Client: What surface of the target does this binder cover? The target is a SnoaL-like domain-containing protein from Acinetobacter gerneri, and the design is a 63-residue minibinder.

Target: MKQFDLKQRAIEFLGLITQGEIQQAYADYAAENMIHHNAYFKGDRESLKNGMLANDQLFPHKIYDVKHVYQDQETVIVHAHLRFEIDDIGMNVIHICRFEQAKIVELWDIGQTIPTEKLNENGVF

Starting design: MFTERERRRFEFQIRVLRDYVRLMGGNPDGMTDEELVRFMRRKFPEIGRLYRRLLRYIRERDQ

Folding the sequences together gives this model.
């Protein structure tokens, strides 16, 4: 019986993306028929990949700090602090990766800008 | 005042940003560089530090 560590595979995919290794991330982790739900791009695999490539050209030194990882069956949820530069306050982000075997077939990303005014005393993580 | 290498970097970033707007389904080709940056700031405000740098560069370039 073949088992994959899906939490680790999701973290590896997102890490490669934020380190600028988008071609490798997609080659190793994204199914050919992957779809996604980012509201700003067309829903096919290549449209999101091209958006990630453009984003990397704008921000080649992003930091992706994983806070929590959850799994329900073949779906992994990664809760992270994304900064576009070291001095950035960043974003609170959720990535949801649904796998078939070792490959992501469906991806959601949800982000919330972290405000400079800290109204919520509990923070956002 | 910007060095020649800094100017080339900003011009590259403006080109990438124009492509990014196109990928998002926008129509960037009729926009000035300043209009482009302001459009993206409205749509994607979380990277405001980049927009401030680009706007400063564009305004100095265009004087």
């Amino acid at each position: 019986m073949k088992q994959f560590d899906l939490k680790q595979r999701a973290i590896e995919f997102l890490g490669l993306i934020t380190q600028g290794e988008i071609q490798q991330a997609y080659a190793d982790y994204a199914a050919e028929n992957m779809i996604h739900h980012n509201a700003y791009f067309k829903g096919d695999r290549e449209s999101l990949k091209n958006g990630m490539l453009a984003n990397d050209q704008l921000f080649p030194h992003k930091i992706y700090d994983v806070k929590h990882v959850y799994q329900d069956q073949e779906t992994v949820i990664v809760h992270a602090h994304l900064r576009f530069e070291i001095d950035d306050i960043g974003m609170n982000v959720i990535h949801i990766c649904r796998f078939e075997q070792a490959k992501i077939v469906e991806l959601w990303d949800i982000g919330q800008t972290i405000p400079t005014e800290k109204l919520n005393e509990n923070g956002v993580f | 005042m910007f060095t020649e290498r800094e100017r080339r970097r900003f011009e590259f970033q403006i080109r990438v940003l124009r492509d990014y707007v196109r990928l998002m389904g926008g129509n960037p080709d009729g926009m000035t560089d300043e209009e482009l940056v302001r459009f993206m700031r409205r749509k994607f405000p979380e990277i405001g530090r980049l927009y401030r740098r680009l706007l400063r560069y564009i305004r100095e370039r265009d004087q």

Consultant: The binder's first helix lies against a target helix, around N50 to L58, and the loop bearing Y40 and F41. A binder loop and the third helix cover target F59, F84, M91 and the acidic E85 and D87. All structures and outcomes here are computed predictions, not laboratory measurements. Each trial alters the best design so far, the incumbent, and is judged against it.

Client: Binder M24, in the first helix, rests against target Y40 and F41. With M24->E, does the binder hold on any differently?

Consultant: Yes, it is predicted to lose much of its hold, and no reliable pose emerges. A charged carboxylate probably makes a poor substitute for methionine against aromatic rings.

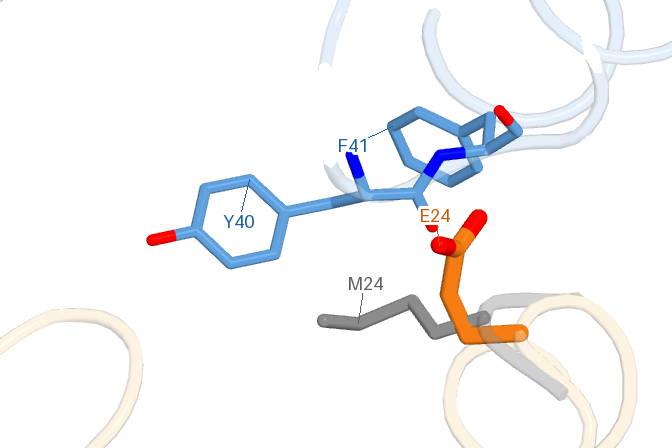
M24->E laid onto the earlier pose near target Y40 and F41, with the old side chain gray, the new one orange and target residues blue. In every panel, a dashed line is a polar contact in that particular model; the description keeps to bonds found in a majority of the models.

Client: Binder L23, in the first helix, touches target F41 and N50, while loop residue I47 touches target F59 and F84. Do L23->Q and I47->V together make a weaker binder?

Consultant: Yes, far weaker in the prediction, with no dependable placement. Added polarity and a shorter side chain could each erode hydrophobic packing, but their effects can't be separated.

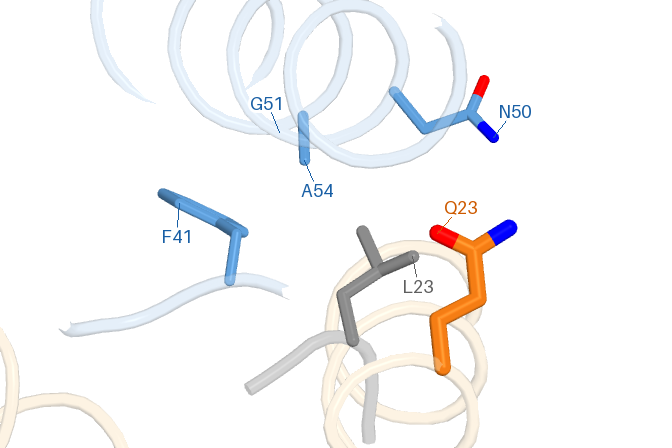
L23->Q with target F41, N50, G51 and A54.

Client: Binder loop residue F44 only grazes target F84. In what direction, if any, would F44->Y move binding?

Consultant: Downward, as modelled, and the pose becomes uncertain. So faint a contact doesn't explain why an added hydroxyl matters.

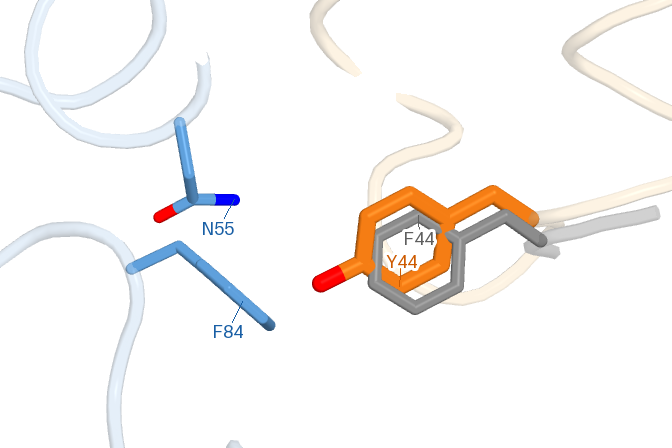
F44->Y with target N55 and F84.

Client: Return to binder M24, against target Y40 and F41. Say what M24->I does to the interaction.

Consultant: It is predicted to loosen it greatly, leaving no trustworthy pose. Isoleucine is hydrophobic too, so this result and the glutamate one suggest a need for a nonpolar side chain with methionine's reach and flexibility.

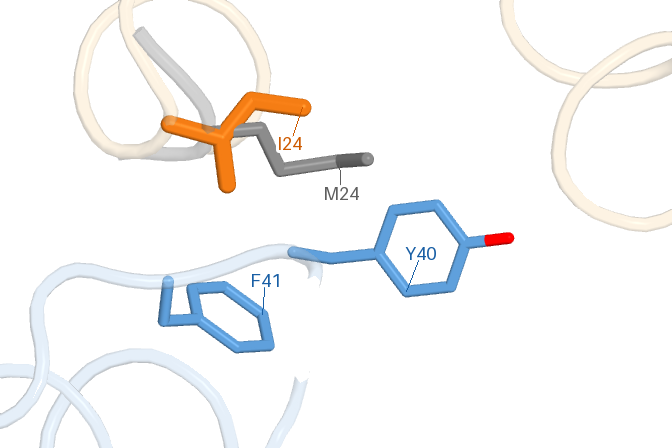
M24->I laid onto the earlier pose, with target Y40 and F41.

Client: Binder Y20, in the first helix, lies against target F41, G51, A54 and L58. I wonder whether Y20->H makes a weaker binder.

Consultant: Yes, a much weaker one is expected, and its position on the target is unresolved. The smaller, more polar ring probably covers this largely nonpolar patch poorly.

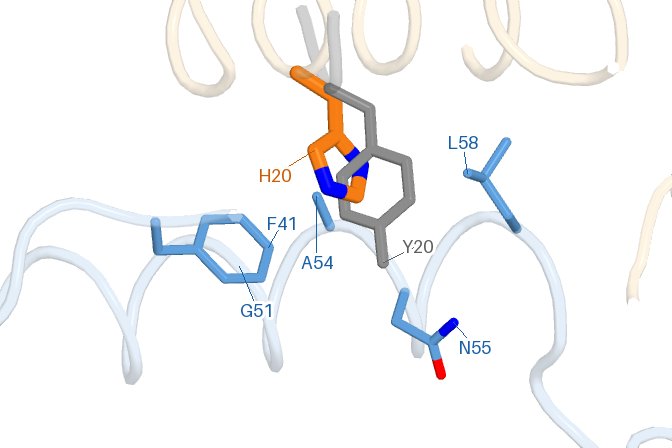
Y20->H with target F41, G51, A54, N55 and L58.

Client: Binder I47 meets target F59 and F84, and binder L50, in the third helix, also meets F59. Do I47->M and L50->R improve recognition of the target?

Consultant: No, predicted recognition worsens, without a clear pose. A charge beside target F59 may be unwelcome, though the methionine could also contribute.

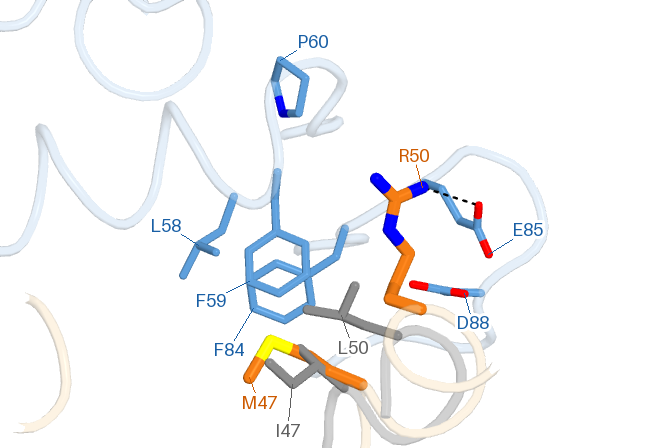
I47->M and L50->R with target L58, F59, F84 and E85.

Client: Binder F39, in the second helix, has no consistent target contact, and loop residue E46 touches target M91. If we swap in F39->W and E46->F, does the hold change?

Consultant: Yes, the binder is predicted to hold on better, and both replacements enter the incumbent. W39 still makes no lasting contact, while F46 lies against target F84 and M91. A ring plausibly suits those nonpolar neighbors better than a carboxylate, but neither replacement is tested alone, so the gain belongs to the pair.

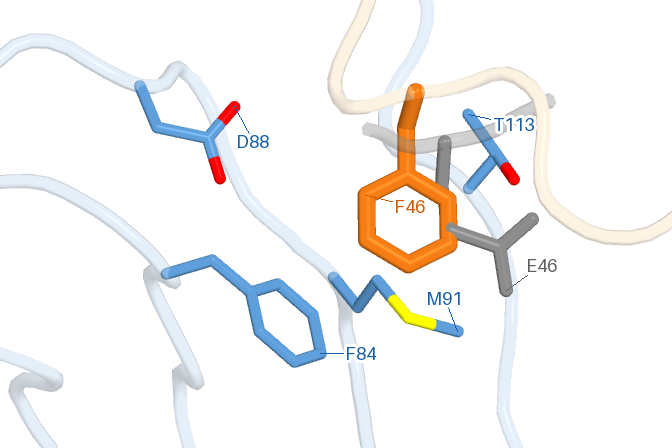
E46->F with target F84, D88, M91 and T113.

Client: In this incumbent, binder Y20 touches target F41, G51, A54 and L58, and also hydrogen-bonds to N55. Does Y20->F weaken binding?

Consultant: Yes, computed binding is weaker. Phenylalanine keeps the other contacts but loses target N55, suggesting that the hydroxyl contributes something the ring alone cannot.

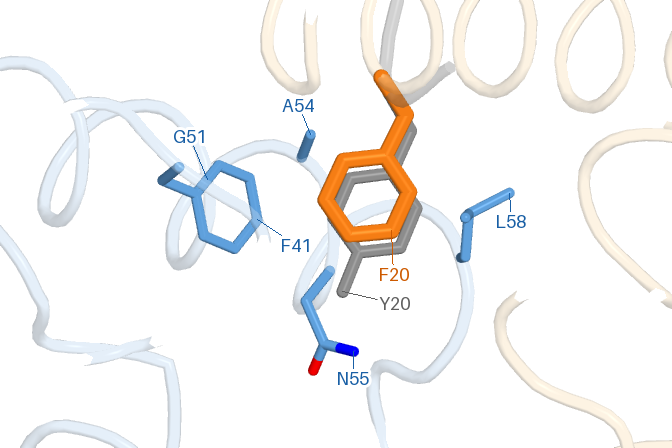
Y20->F with target F41, G51, A54, N55 and L58.

Client: Binder M24 still sits against target Y40 and F41. Which way, if any, does M24->E move binding in this incumbent?

Consultant: Sharply downward, by prediction. E24 finds no stable partner, and the binder shifts. Its Q13 and K43 hydrogen-bond to the backbone of target L58 and Y40 respectively, and its F44 meets target F41. Meanwhile binder F12 leaves target Q57, binder V16 leaves target A54, and binder Y20 leaves target F41. The new contacts apparently can't repay the disrupted packing along the first helix.

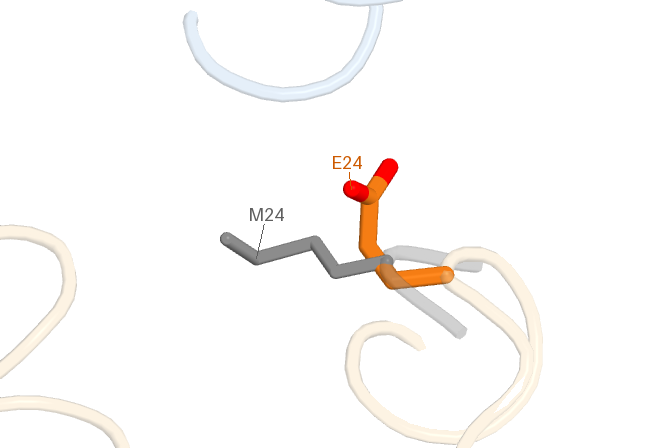
M24->E, with the old binder laid onto the new pose.

Client: Binder I47 contacts target F59 and F84 from the loop. Say what I47->L does to the interaction.

Consultant: It tightens the modelled interaction greatly, and this becomes the incumbent. L47 touches the same rings, while binder F44 and F46 both gain contact with target Y40. Leucine is the same size as isoleucine but branches farther from the backbone, which may let the whole loop settle more snugly.

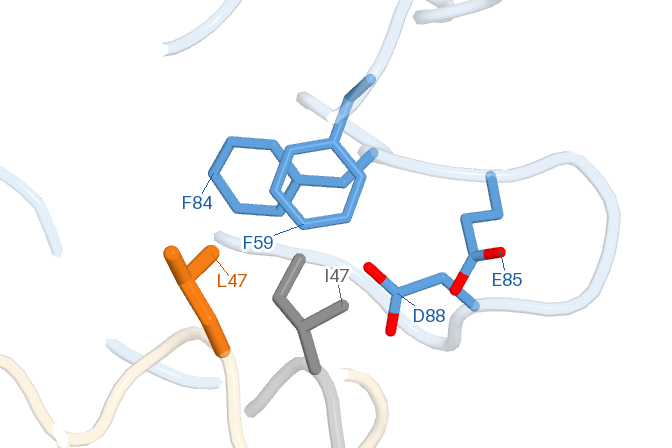
I47->L with target F59, F84, E85 and D88.

Client: Binder L23 leans on target F41 and N50. Might L23->Y make this a weaker binder?

Consultant: Yes, much weaker, according to the prediction. Y23 keeps those neighbors and adds target A54, so the contacts don't explain the drop. The ring may simply be too bulky to fit comfortably.

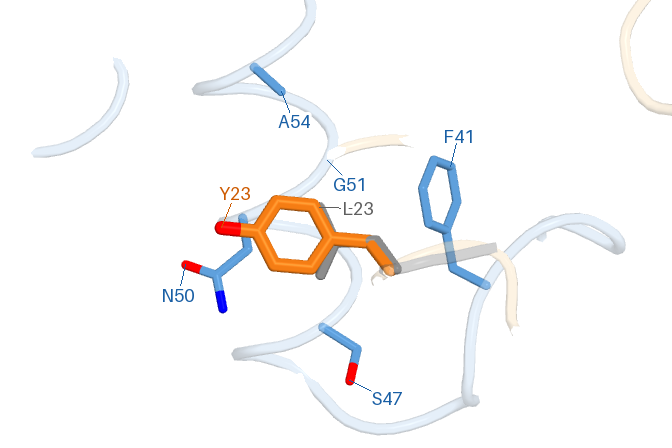
L23->Y with target F41, S47, N50, G51 and A54.

Client: Binder F12, in the first helix, rests on target Q57. Does F12->H confer improved recognition?

Consultant: No, predicted recognition is essentially unaffected, and the incumbent stays. H12 only brushes target Q57, which suggests that this contact contributes little.

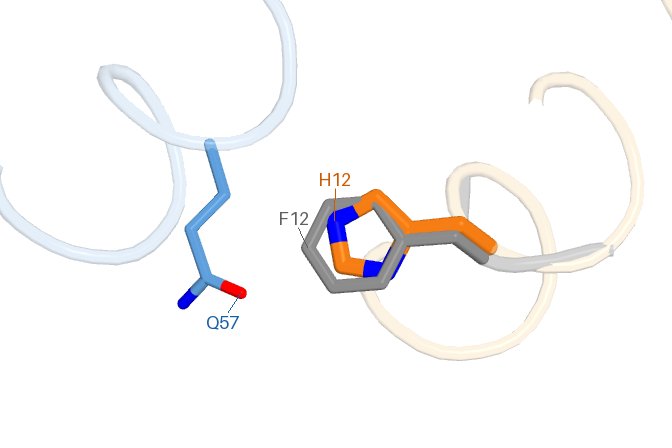
F12->H with target Q57.

Client: Binder F44 now lies against target Y40. With F44->Y in this setting, does the binder hold on any differently?

Consultant: Not really; the expected hold is about the same, so F44 remains. Y44 also meets target Y40, presumably through the ring both residues share. The same replacement hurts the starting design, so its effect seems to depend on its surroundings.

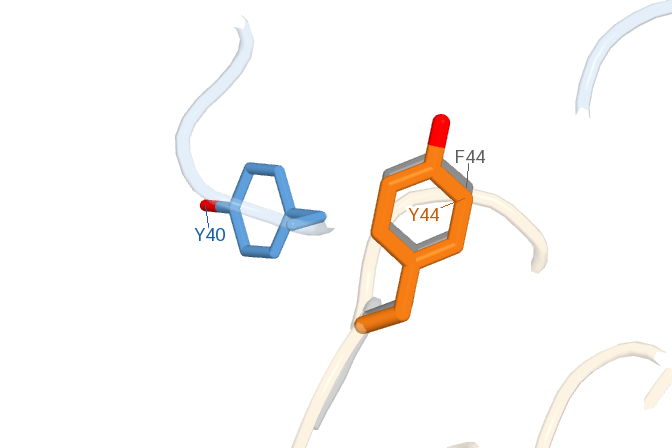
F44->Y with target Y40.

Client: Binder F12 touches target Q57, and binder L47 touches target F59 and F84. Do F12->Y and L47->V make a weaker binder?

Consultant: Yes, weaker as computed. Y12 hardly reaches target Q57, while V47 keeps leucine's partners. Binder F44 and F46 both leave target Y40, the former for target F84 and the latter for G111 and Q112, and binder L50 loses target L58. The shorter valine may reseat the loop, though an effect of Y12 can't be excluded.

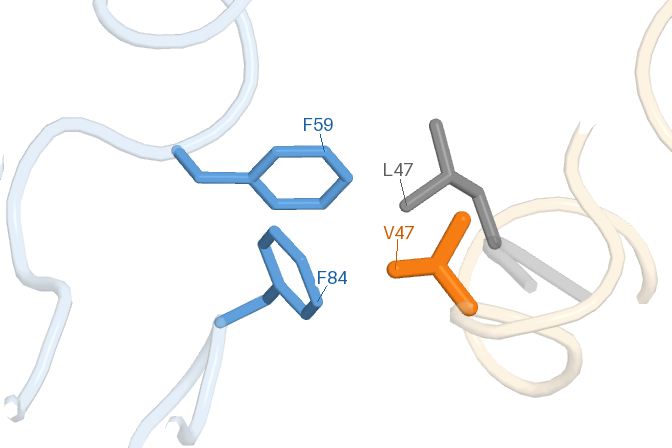
L47->V with target F59 and F84.

Client: Binder L17, in the first helix, makes only glancing contact with target L58. In what direction, if any, would L17->Y move binding?

Consultant: Steeply downward in the prediction, with no convincing pose. That marginal contact offers little explanation; perhaps the larger ring disturbs the binder's own fold.

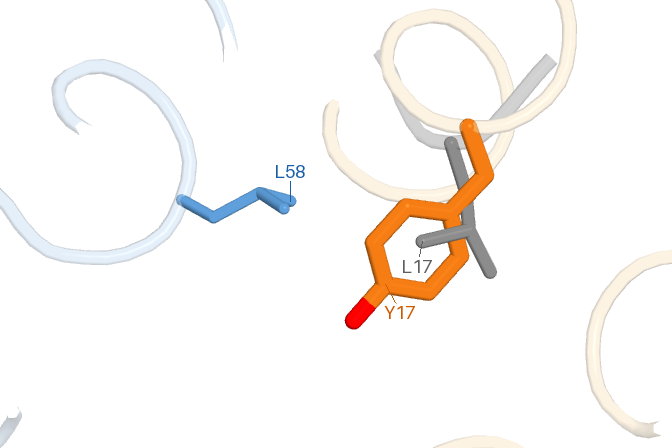
L17->Y laid onto the earlier pose, with target L58.

Client: In the binder's loop, F46 now touches target Y40, M91 and T113, and L47 touches target F59 and F84. Say what F46->T with L47->W does to the interaction.

Consultant: The pair loosens the predicted interaction, and the binder adopts a different pose. T46 touches target L16 and Y29, hydrogen-bonding to Y29. W47 lies against target I11, E12, G15, L16 and Q19, with a hydrogen bond to the E12 backbone. The reshaped loop probably no longer fits its former patch, but neither replacement can be singled out.

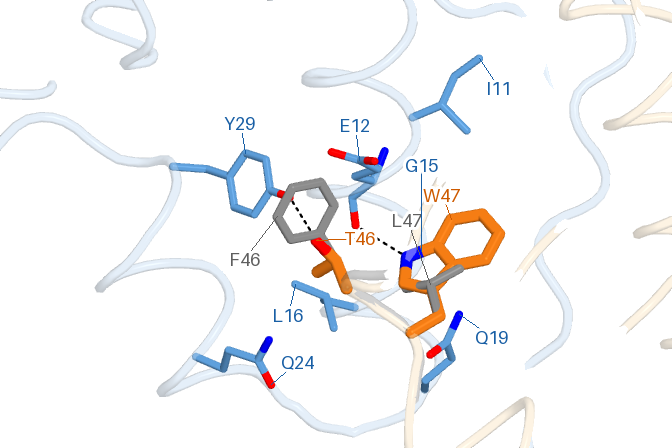
F46->T and L47->W, with the old binder laid onto the new pose, near target I11, E12, L16, Q19 and Y29.

Client: Back to binder L17, which just skims target L58. I wonder whether L17->A weakens binding.

Consultant: Yes, predicted binding is far weaker, and the binder can't be placed reliably. Since a smaller and a larger residue both fare badly, leucine may support the binder's own packing and so position the first helix.

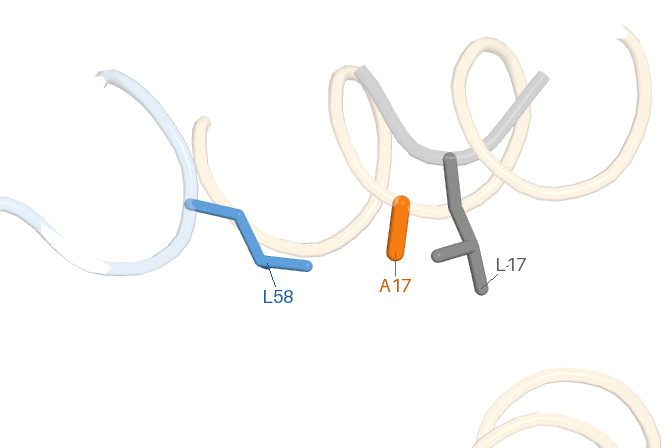
L17->A with target L58.

Client: In the binder's first helix, Q13 touches target L58, while Y20 covers target F41, G51, A54 and L58 and hydrogen-bonds to N55. Do Q13->V and Y20->S improve recognition?

Consultant: No, modelled recognition worsens greatly, and no pose is credible. Serine lacks tyrosine's ring and reach, a likely cause given the other replacements there, although V13 may share responsibility.

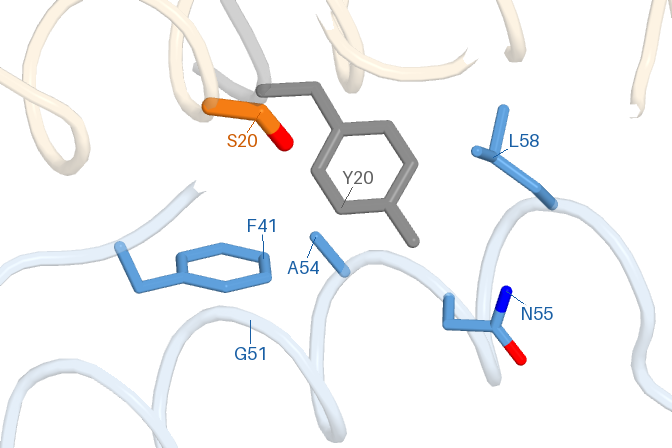
Y20->S with target F41, G51, A54, N55 and L58.

Client: Binder V16, in the first helix, nestles against target A54, Q57 and L58. If we swap in V16->I, does the hold differ?

Consultant: Not really; the predicted hold is much as before, and V16 stays. I16 touches the same residues, so there seems to be room for an extra carbon but no reward for it.

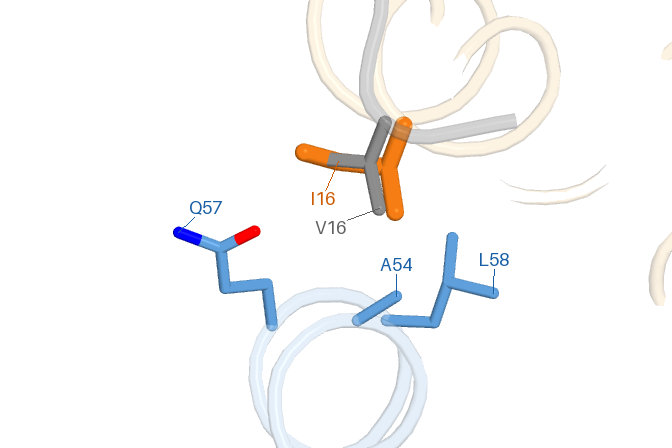
V16->I with target A54, Q57 and L58.

Client: Which design is best overall?

Consultant: The incumbent carrying F39->W, E46->F and I47->L. It is predicted to bind far better than the starting design, and its interface is modelled with confidence.

Final design: MFTERERRRFEFQIRVLRDYVRLMGGNPDGMTDEELVRWMRRKFPFLGRLYRRLLRYIRERDQ

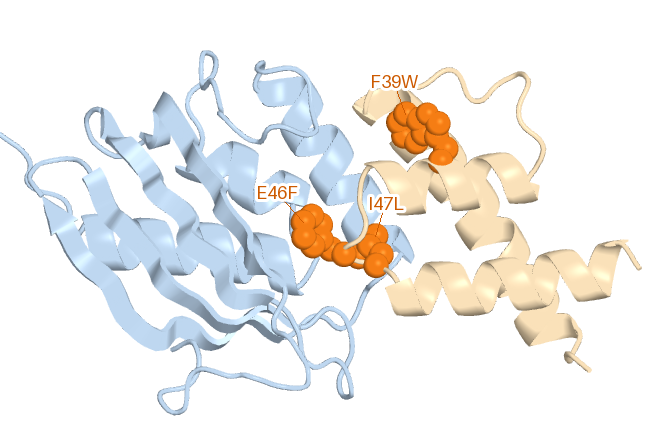
The whole final complex, with the target pale blue, the binder pale orange and the side chains from F39->W, E46->F and I47->L as orange spheres.

Client: What does this target want from a binder?

Consultant: The predictions favor closely fitted, mostly nonpolar side chains. On the binder's first helix, that means tyrosine at 20, with its ring against target F41, G51, A54 and L58 and its hydroxyl bonded to N55. It also means leucine at 23 beside target F41, flexible methionine at 24 against target Y40 and F41, and leucine at 17, perhaps as internal support.

In the binder's loop, they favor leucine at 47 against target F59 and F84, the clearest gain from a lone replacement. Phenylalanine at 46 covers target Y40, M91 and T113, though its benefit is seen only together with binder W39. On the third helix, L50 meets target L58 and F59, while R49 and R53 form salt bridges to target D87 and E85 whose value is untested.

The predictions tolerate histidine at binder position 12, isoleucine at 16 and, in the final loop, tyrosine at 44. They disfavor glutamate or isoleucine at 24, tyrosine at 23, losing the tyrosine at 20, and large size changes at 17. Extra contacts alone are a poor guide, since several variants gain some and still have weaker predicted binding.